# Mutating a minibinder against KefF

The binding site on KefF, a bacterial oxidoreductase associated with glutathione-regulated potassium efflux, poses a mixed chemical problem. Acidic side chains and exposed backbone lie among prolines and aromatic rings, largely on loops. A binder must cover the nonpolar surfaces while giving hydrogen-bond partners to the polar groups it shields from water.

Target sequence: MVLVIYAHPYPNRSRANRALLGAASQVDGIEVRSLYDLYPDFNIDMEAEQQALVRATAVVWQHPMYWYSVPGLLKHWFDKVLLRGWAYGPGGRALEGKRCLWVTTTGGDPQAFRPEGMHAHPFESFVPPVEQTARFCHMTWEPPLVLHDAHHLPDAEMAHVIDDYRARLRALCAPESRAAGATAEVARG

Starting binder: MMTKEEVKEELLKIGDKYGFSDETKKNLIKNFERKVKKGKIKNPEEYLKWFLFRVQVEYQKFI

Folding the sequences together gives this model.
Amino acid sequence: MVLVIYAHPYPNRSRANRALLGAASQVDGIEVRSLYDLYPDFNIDMEAEQQALVRATAVVWQHPMYWYSVPGLLKHWFDKVLLRGWAYGPGGRALEGKRCLWVTTTGGDPQAFRPEGMHAHPFESFVPPVEQTARFCHMTWEPPLVLHDAHHLPDAEMAHVIDDYRARLRALCAPESRAAGATAEVARG
Amino acid sequence: MMTKEEVKEELLKIGDKYGFSDETKKNLIKNFERKVKKGKIKNPEEYLKWFLFRVQVEYQKFI
């Protein structure tokens, strides 16, 4: 079972993130936990979240990029859920071997992620903090799915990204005999 | 001093202002009621003040 932790703040939820979430709902074996809908008051139920994680063989963190990182409630989720002695540290092996897929969207031109661009750094420079969070919890990091310029993406390109995301999710649901990074074109279930 | 019902009404108004779905508003009310039942909130008005501060900080200032 794949657990999607979806974190999109109110009020202006993006078309791209809604479409990606819609794609997830079409795949068997996906559980979605929308943090801003479950916990609009930021009062996370740590036990419920840890129980959901235990059931999962793969975890997806899906969110828009906020301040070059995760939205506040997802960061709070890290703090409240990924506890010493459970997710990391002595005896903290609850997530060991689970696959982790980062799915994030940006509002801007991918060319802005260059030394001469608005964001000054290649996008790859912003990956390590999230990747290391997963690795520190003993998870296996999957190649991220990053959707740039989400506000202006033509419908045809959006459909291709949606198909790709659905295929990635089906591959995560499959038995662990998968070929690494292979196309996950699977017949609709 | 506000009653629990008055606080619920204000929470729903805030939810509408920020575009919460009906399901999300139900979750907000359930979370409030759970905290009251467990004794974690002695004063319902204090919860409302905290929630109002939270939404002003978290929901209107990100890209």

The structures and outcomes here reflect a computer model's picture of the interface, with no laboratory measurement behind them. Each round mutates the reference, meaning the best design so far. Mutated residues belong to the 63-residue binder, and the partners they touch belong to the target.

## Round 1: N31Y

Asn31, in helix 2, hydrogen-bonds to the target's Asp41 and Leu38 backbone. With tyrosine here, predicted affinity is far lower, and the starting design remains the reference. No reliable binding pose emerges, perhaps because a large ring cannot reproduce the compact amide's hydrogen bonds.

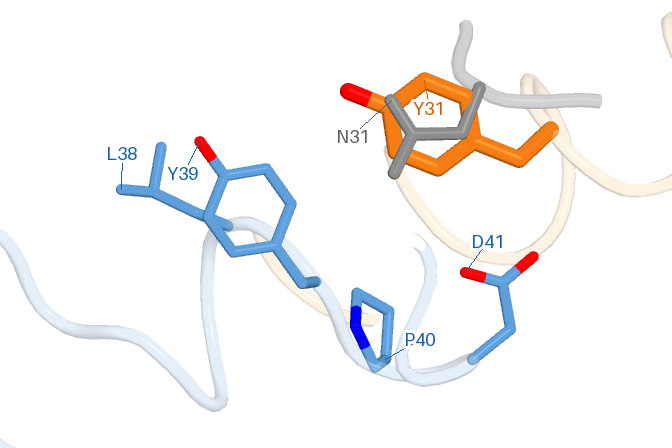
N31Y beside the target's Leu38 and Asp41, with the old side chain gray, the new one orange and target residues blue. Here and below, any dashes link polar atoms that lie close in one sampled model; the discussion ignores those that don't recur across predictions.

## Round 2: R54I

Arg54, in helix 3, rests against the target's Phe42. Isoleucine is expected to enhance affinity and enters the reference. It keeps that contact, although the binder's Phe20 and Thr24 lose touch with Tyr10. A branched hydrocarbon plausibly suits the aromatic surface better than a flexible, charged chain.

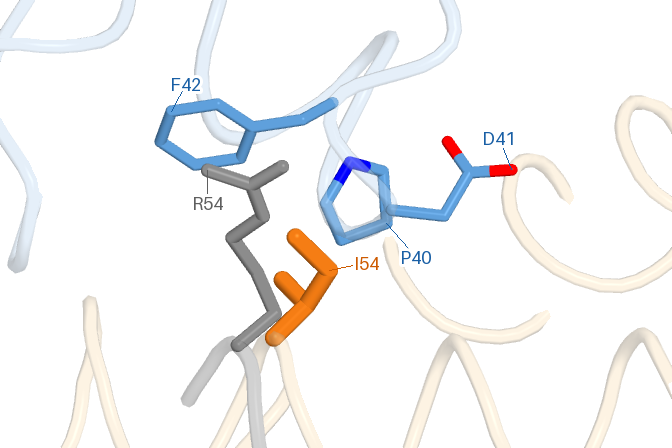
R54I with the target's Pro40, Asp41 and Phe42.

## Round 3: R34E, K35M, K38Q, E58D

In helix 2, Arg34 and Lys35 hydrogen-bond to the target's Asn43, Arg34 also touches Asp45, and Lys38 has no stable partner. Glu58, in helix 3, lies against Phe42. The variant underperforms in silico and is dropped. Asp58 gains a hydrogen bond to Tyr36, but Met35 only packs against Asn43 and Glu34 disengages. Placing an acid near Asp45 may hurt, though no mutation is isolated.

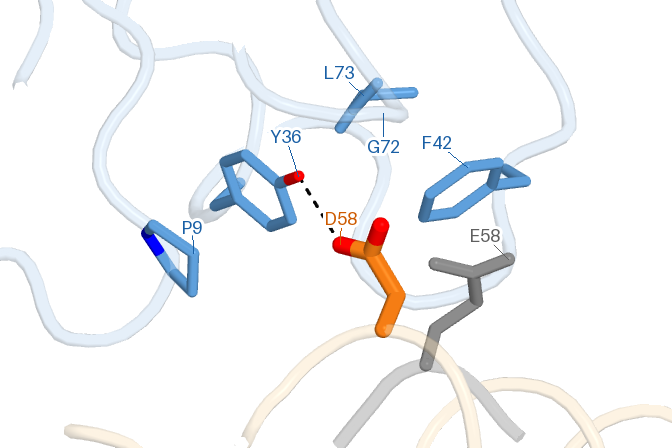
E58D near the target's Pro9, Tyr36 and Phe42.

## Round 4: F51W

Phe51, in helix 3, leans on the target's Asp41. Tryptophan is predicted to be highly damaging and is discarded. It hydrogen-bonds to the Pro40 backbone, but the binder's Asn27 and Lys35 each lose a contact. The larger ring may push helix 2 out of position.

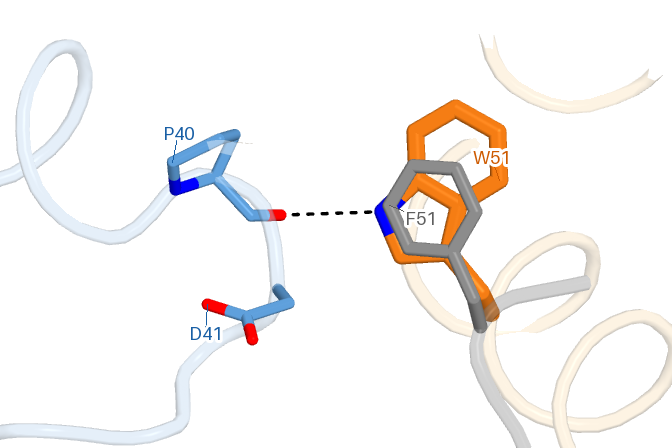
F51W beside the target's Pro40 and Asp41.

## Round 5: L28F

Leu28, in helix 2, covers the target's Pro40 and Asp41. The phenylalanine variant is predicted to bind much worse, so leucine stays. The ring reaches only Pro40, and the binder's Tyr47 no longer packs against Asp41, suggesting a poor fit around this loop.

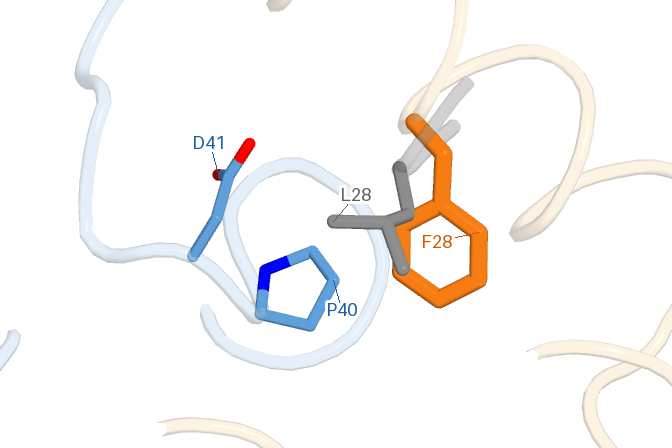
L28F with the target's Pro40 and Asp41.

## Round 6: L28Y

The same leucine, spanning Pro40 and Asp41, now becomes tyrosine. This is expected to reduce affinity sharply and is rejected. Tyr28 also touches only Pro40, while the binder's Phe20 loses that proline. Ring shape, with or without a hydroxyl, seems to be the problem.

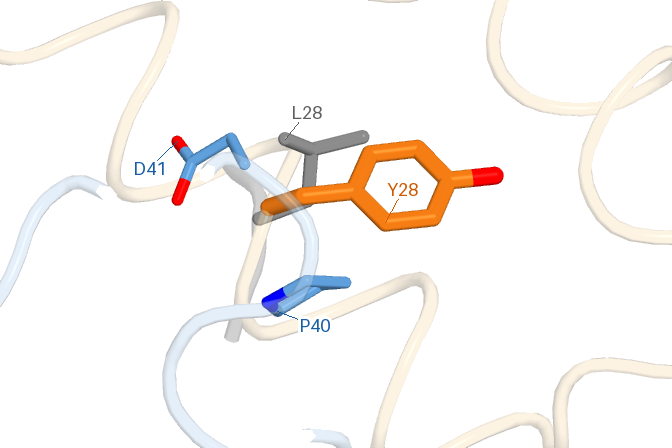
L28Y next to the target's Pro40 and Asp41.

## Round 7: T24L, L28P, R34Q, K61Q

Thr24 hydrogen-bonds to the target's Asp37, Leu28 covers Pro40 and Asp41, Arg34 engages Asn43 and Asp45, and Lys61 has no lasting contact. Predicted affinity falls steeply, and the set is abandoned. The model finds no convincing pose. Proline may distort helix 2, and leucine lacks threonine's hydroxyl, but their effects cannot be separated.

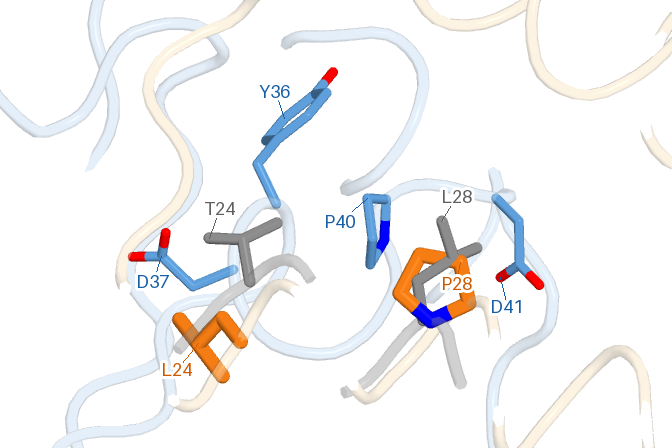
T24L and L28P near the target's Asp37, Pro40 and Asp41.

## Round 8: K35L, W50D, I54R

Lys35 hydrogen-bonds to the target's Asn43, Trp50 lies against Asp41 and Asn43, and Ile54 touches Phe42. The combination is predicted to be tolerated, with no clear gain, so the reference stands. Leu35 and Arg54 keep their neighbors, while Asp50 has none. Since arginine reverses an earlier improvement, opposing effects may be cancelling.

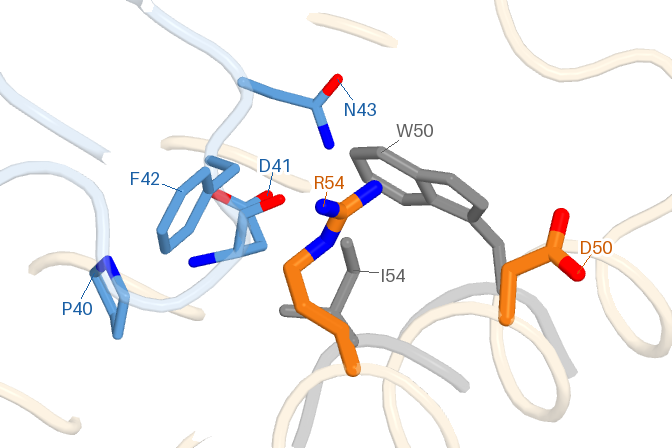
I54R and W50D with the target's Asp41, Phe42 and Asn43.

## Round 9: I63N

The terminal Ile63 makes a backbone hydrogen bond to the target's Tyr10. Asparagine outperforms it in silico and is carried forward. Asn63 has no persistent partner in this model, so the contacts do not explain the gain.

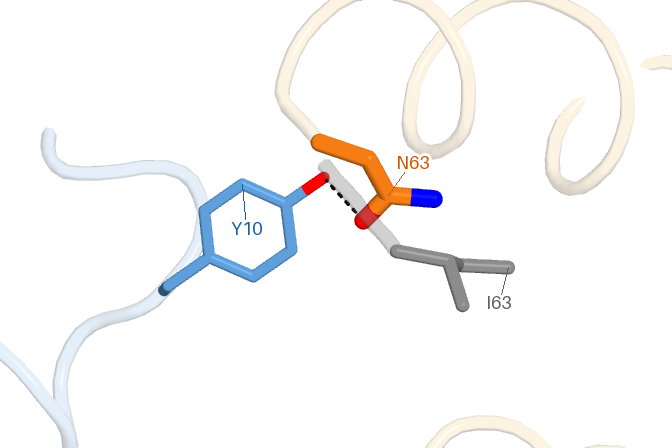
I63N near the target's Tyr10.

## Round 10: L28H, N31L, Y47K, E58M

Leu28, Asn31 and Tyr47 all touch the target's Asp41, the latter two through hydrogen bonds, while Glu58 meets Phe42. Together the mutations are predicted to be severely damaging, and none is kept. No dependable pose remains. Changing three partners of one aspartate is a likely cause.

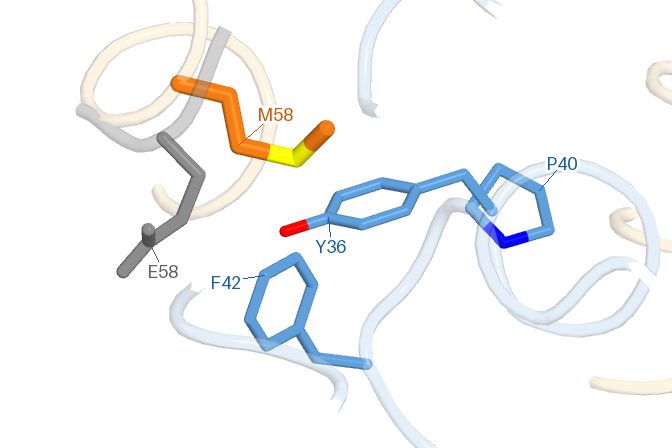
E58M, with the variant laid onto the earlier design's pose, near the target's Tyr36, Pro40 and Phe42.

## Round 11: K4E, K35L, F62N

Lys4, in helix 1, has no regular partner, Lys35 rests on the target's Asn43, and Phe62 touches Tyr10. Predicted affinity is higher, and all three join the reference. Leu35 stays against Asn43, while Glu4 and Asn62 show no stable contacts. Nothing here reveals which mutation helps or why.

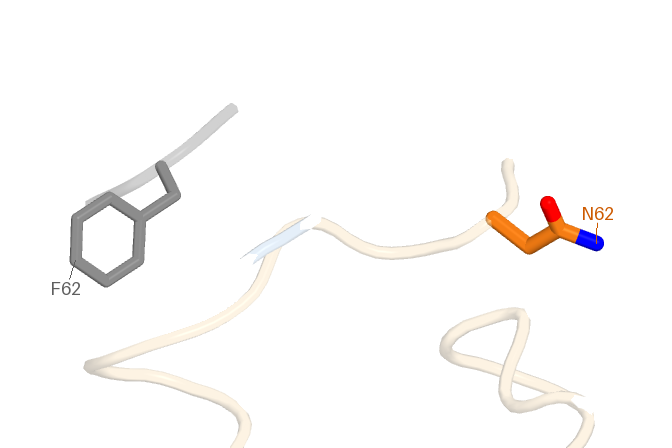
F62N, with the old binder laid onto the new pose and no target residue close enough to draw.

## Round 12: L48A

Leu48, in helix 3, makes no sustained contact with the target. The alanine variant is predicted to bind worse and is set aside. Alanine makes no contact either, so the cost may lie in the binder's own packing.

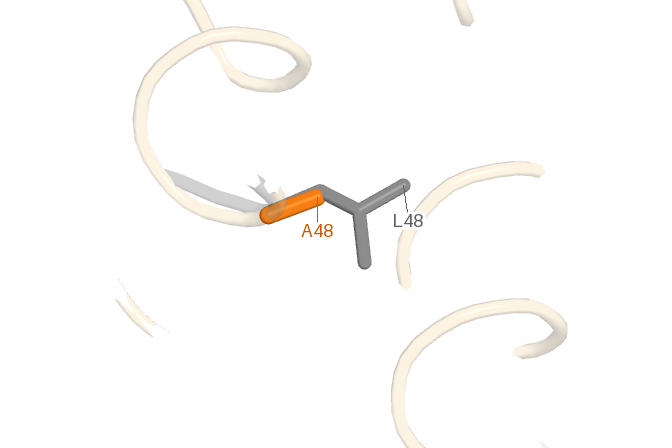
L48A, with no target residue close enough to draw.

## Round 13: F20L, E23S, N43D, P44L

Phe20, in a loop, touches the target's Pro40, while the binder's Glu23, Asn43 and Pro44 have no steady partners. The set is predicted to be advantageous and becomes the reference. Leu20 only grazes Pro40, and the binder's Asp43 and Leu44 remain unengaged. Ser23 hydrogen-bonds to Asp37, and Thr24 and Asn27 each add a bond to it. Swapping an acid for a hydroxyl beside this carboxylate plausibly helps, though that mutation is not tested alone.

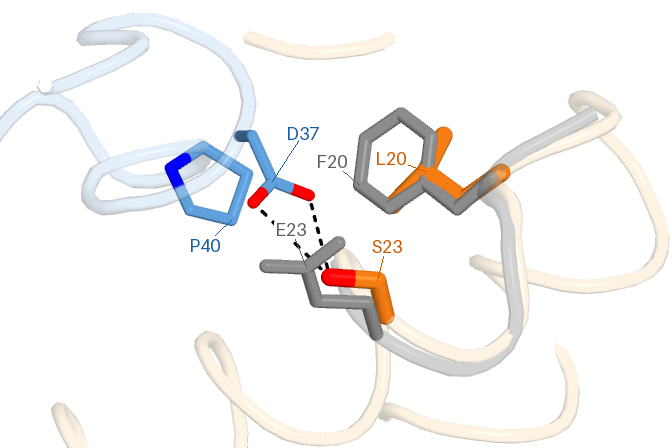
F20L and E23S beside the target's Asp37 and Pro40.

## Round 14: L28E

Leu28 still covers the target's Pro40 and Asp41. Glutamate underperforms drastically in silico, leaving the reference unchanged. The model cannot settle on a pose, probably because a negative charge now replaces a nonpolar contact beside Asp41.

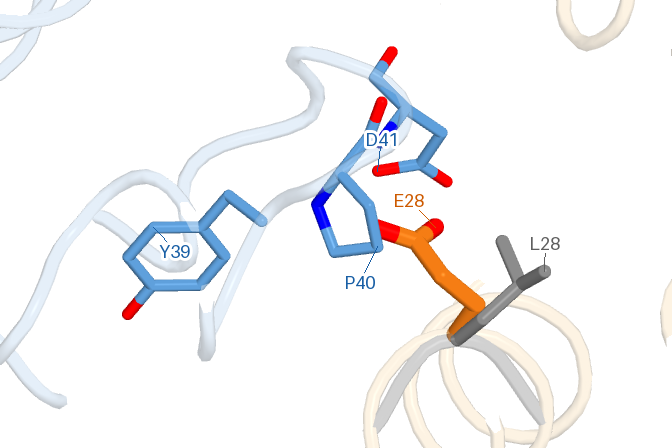
L28E, with the variant laid onto the earlier design's pose, near the target's Pro40 and Asp41.

## Round 15: F51L

Phe51 now touches both Pro40 and Asp41 on the target. Leucine is expected to reduce affinity and is not adopted. It retains Asp41 but loses Pro40. Given the tryptophan result, phenylalanine appears to be about the size this space accepts.

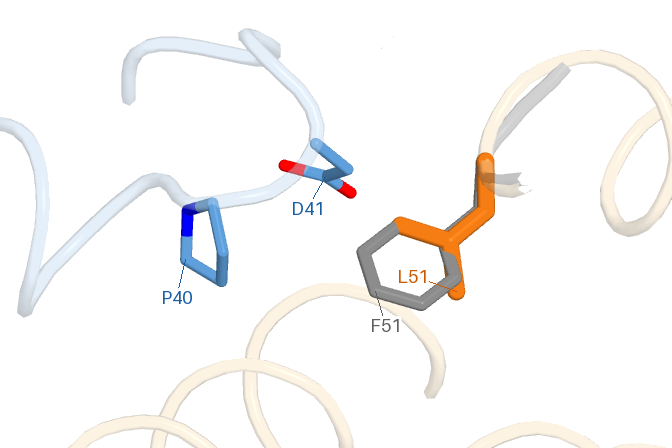
F51L with the target's Pro40 and Asp41.

## Round 16: E58M

Glu58 lies against the target's Phe42 and makes a backbone hydrogen bond to Tyr10. With methionine, predicted affinity is essentially unchanged, so glutamate stays. Met58 adds packing against Pro9, Tyr10 and Tyr36, but the binder's Tyr59, Asn62 and Asn63 each lose a contact. These gains and losses may balance.

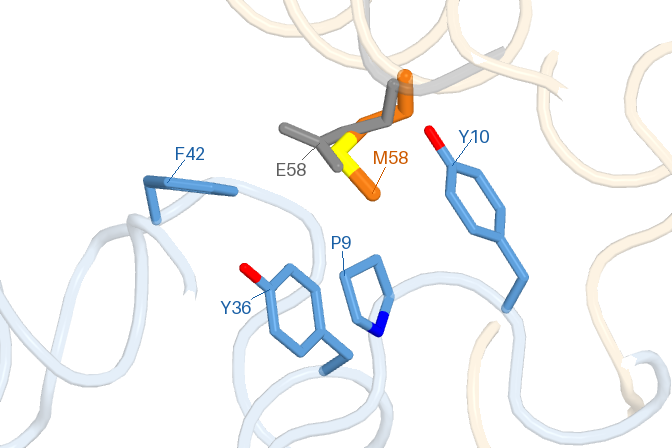
E58M among the target's Pro9, Tyr10, Tyr36 and Phe42.

## Round 17: L20F, L35F, I54V

Leu20 brushes the target's Pro40, Leu35 rests on Asn43, and Ile54 meets Phe42. This variant is predicted to bind far worse and is discarded. Phe20 packs against Pro40, Phe35 keeps Asn43, and Val54 touches Asp41 and Phe42. The binder's Phe51 loses Pro40, hinting at a shifted fit, but no single mutation can be blamed.

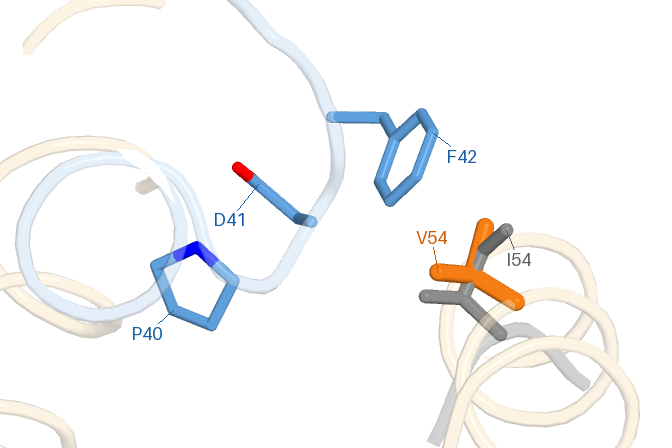
I54V beside the target's Pro40, Asp41 and Phe42.

## The resulting design

The best design is the round 13 reference, carrying K4E, F20L, E23S, K35L, N43D, P44L, R54I, F62N and I63N. Its modelled interface is confident, and its predicted affinity is far higher than the starting binder's.

Final binder: MMTEEEVKEELLKIGDKYGLSDSTKKNLIKNFERLVKKGKIKDLEEYLKWFLFIVQVEYQKNN

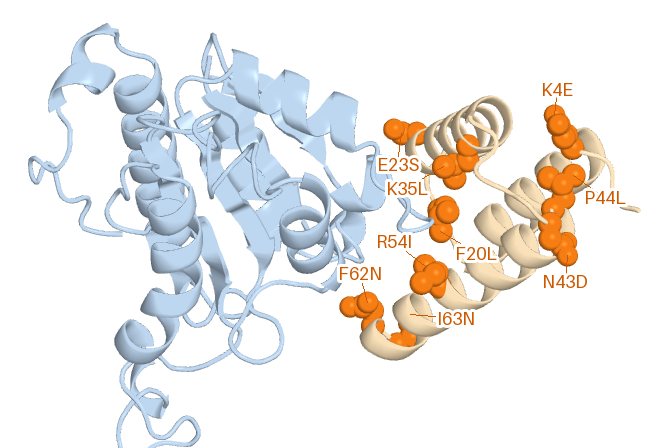
The whole final complex, with the target pale blue, the binder pale orange and side chains that differ from the start as orange spheres.

## What this target wants from a binder

The predictions favor closely fitted nonpolar side chains over the target's Pro40, Asp41 and Phe42: leucine at binder position 28, phenylalanine at 51 and isoleucine at 54.

Around them, the models favor neutral hydrogen-bond donors facing the aspartates. The binder's Ser23, Thr24 and Asn27 engage Asp37, while Asn31 and Tyr47 engage Asp41, whose backbone also bonds to Trp50. Farther along, the binder's Arg34 and Lys38 form salt bridges with Asp45 and Glu47, although neither is tested alone. The binder's tail accepts polar residues: in the final model, Asn62 and Asn63 reach the target's Arg13, and Asn62 also bonds to Tyr66.

The predictions argue against aromatic rings or an acid at binder position 28, tyrosine at 31, a larger or smaller side chain at 51, and trimming Leu48. They favor a snug fit around the target's Pro40 and Asp41 over extra contacts that disturb it.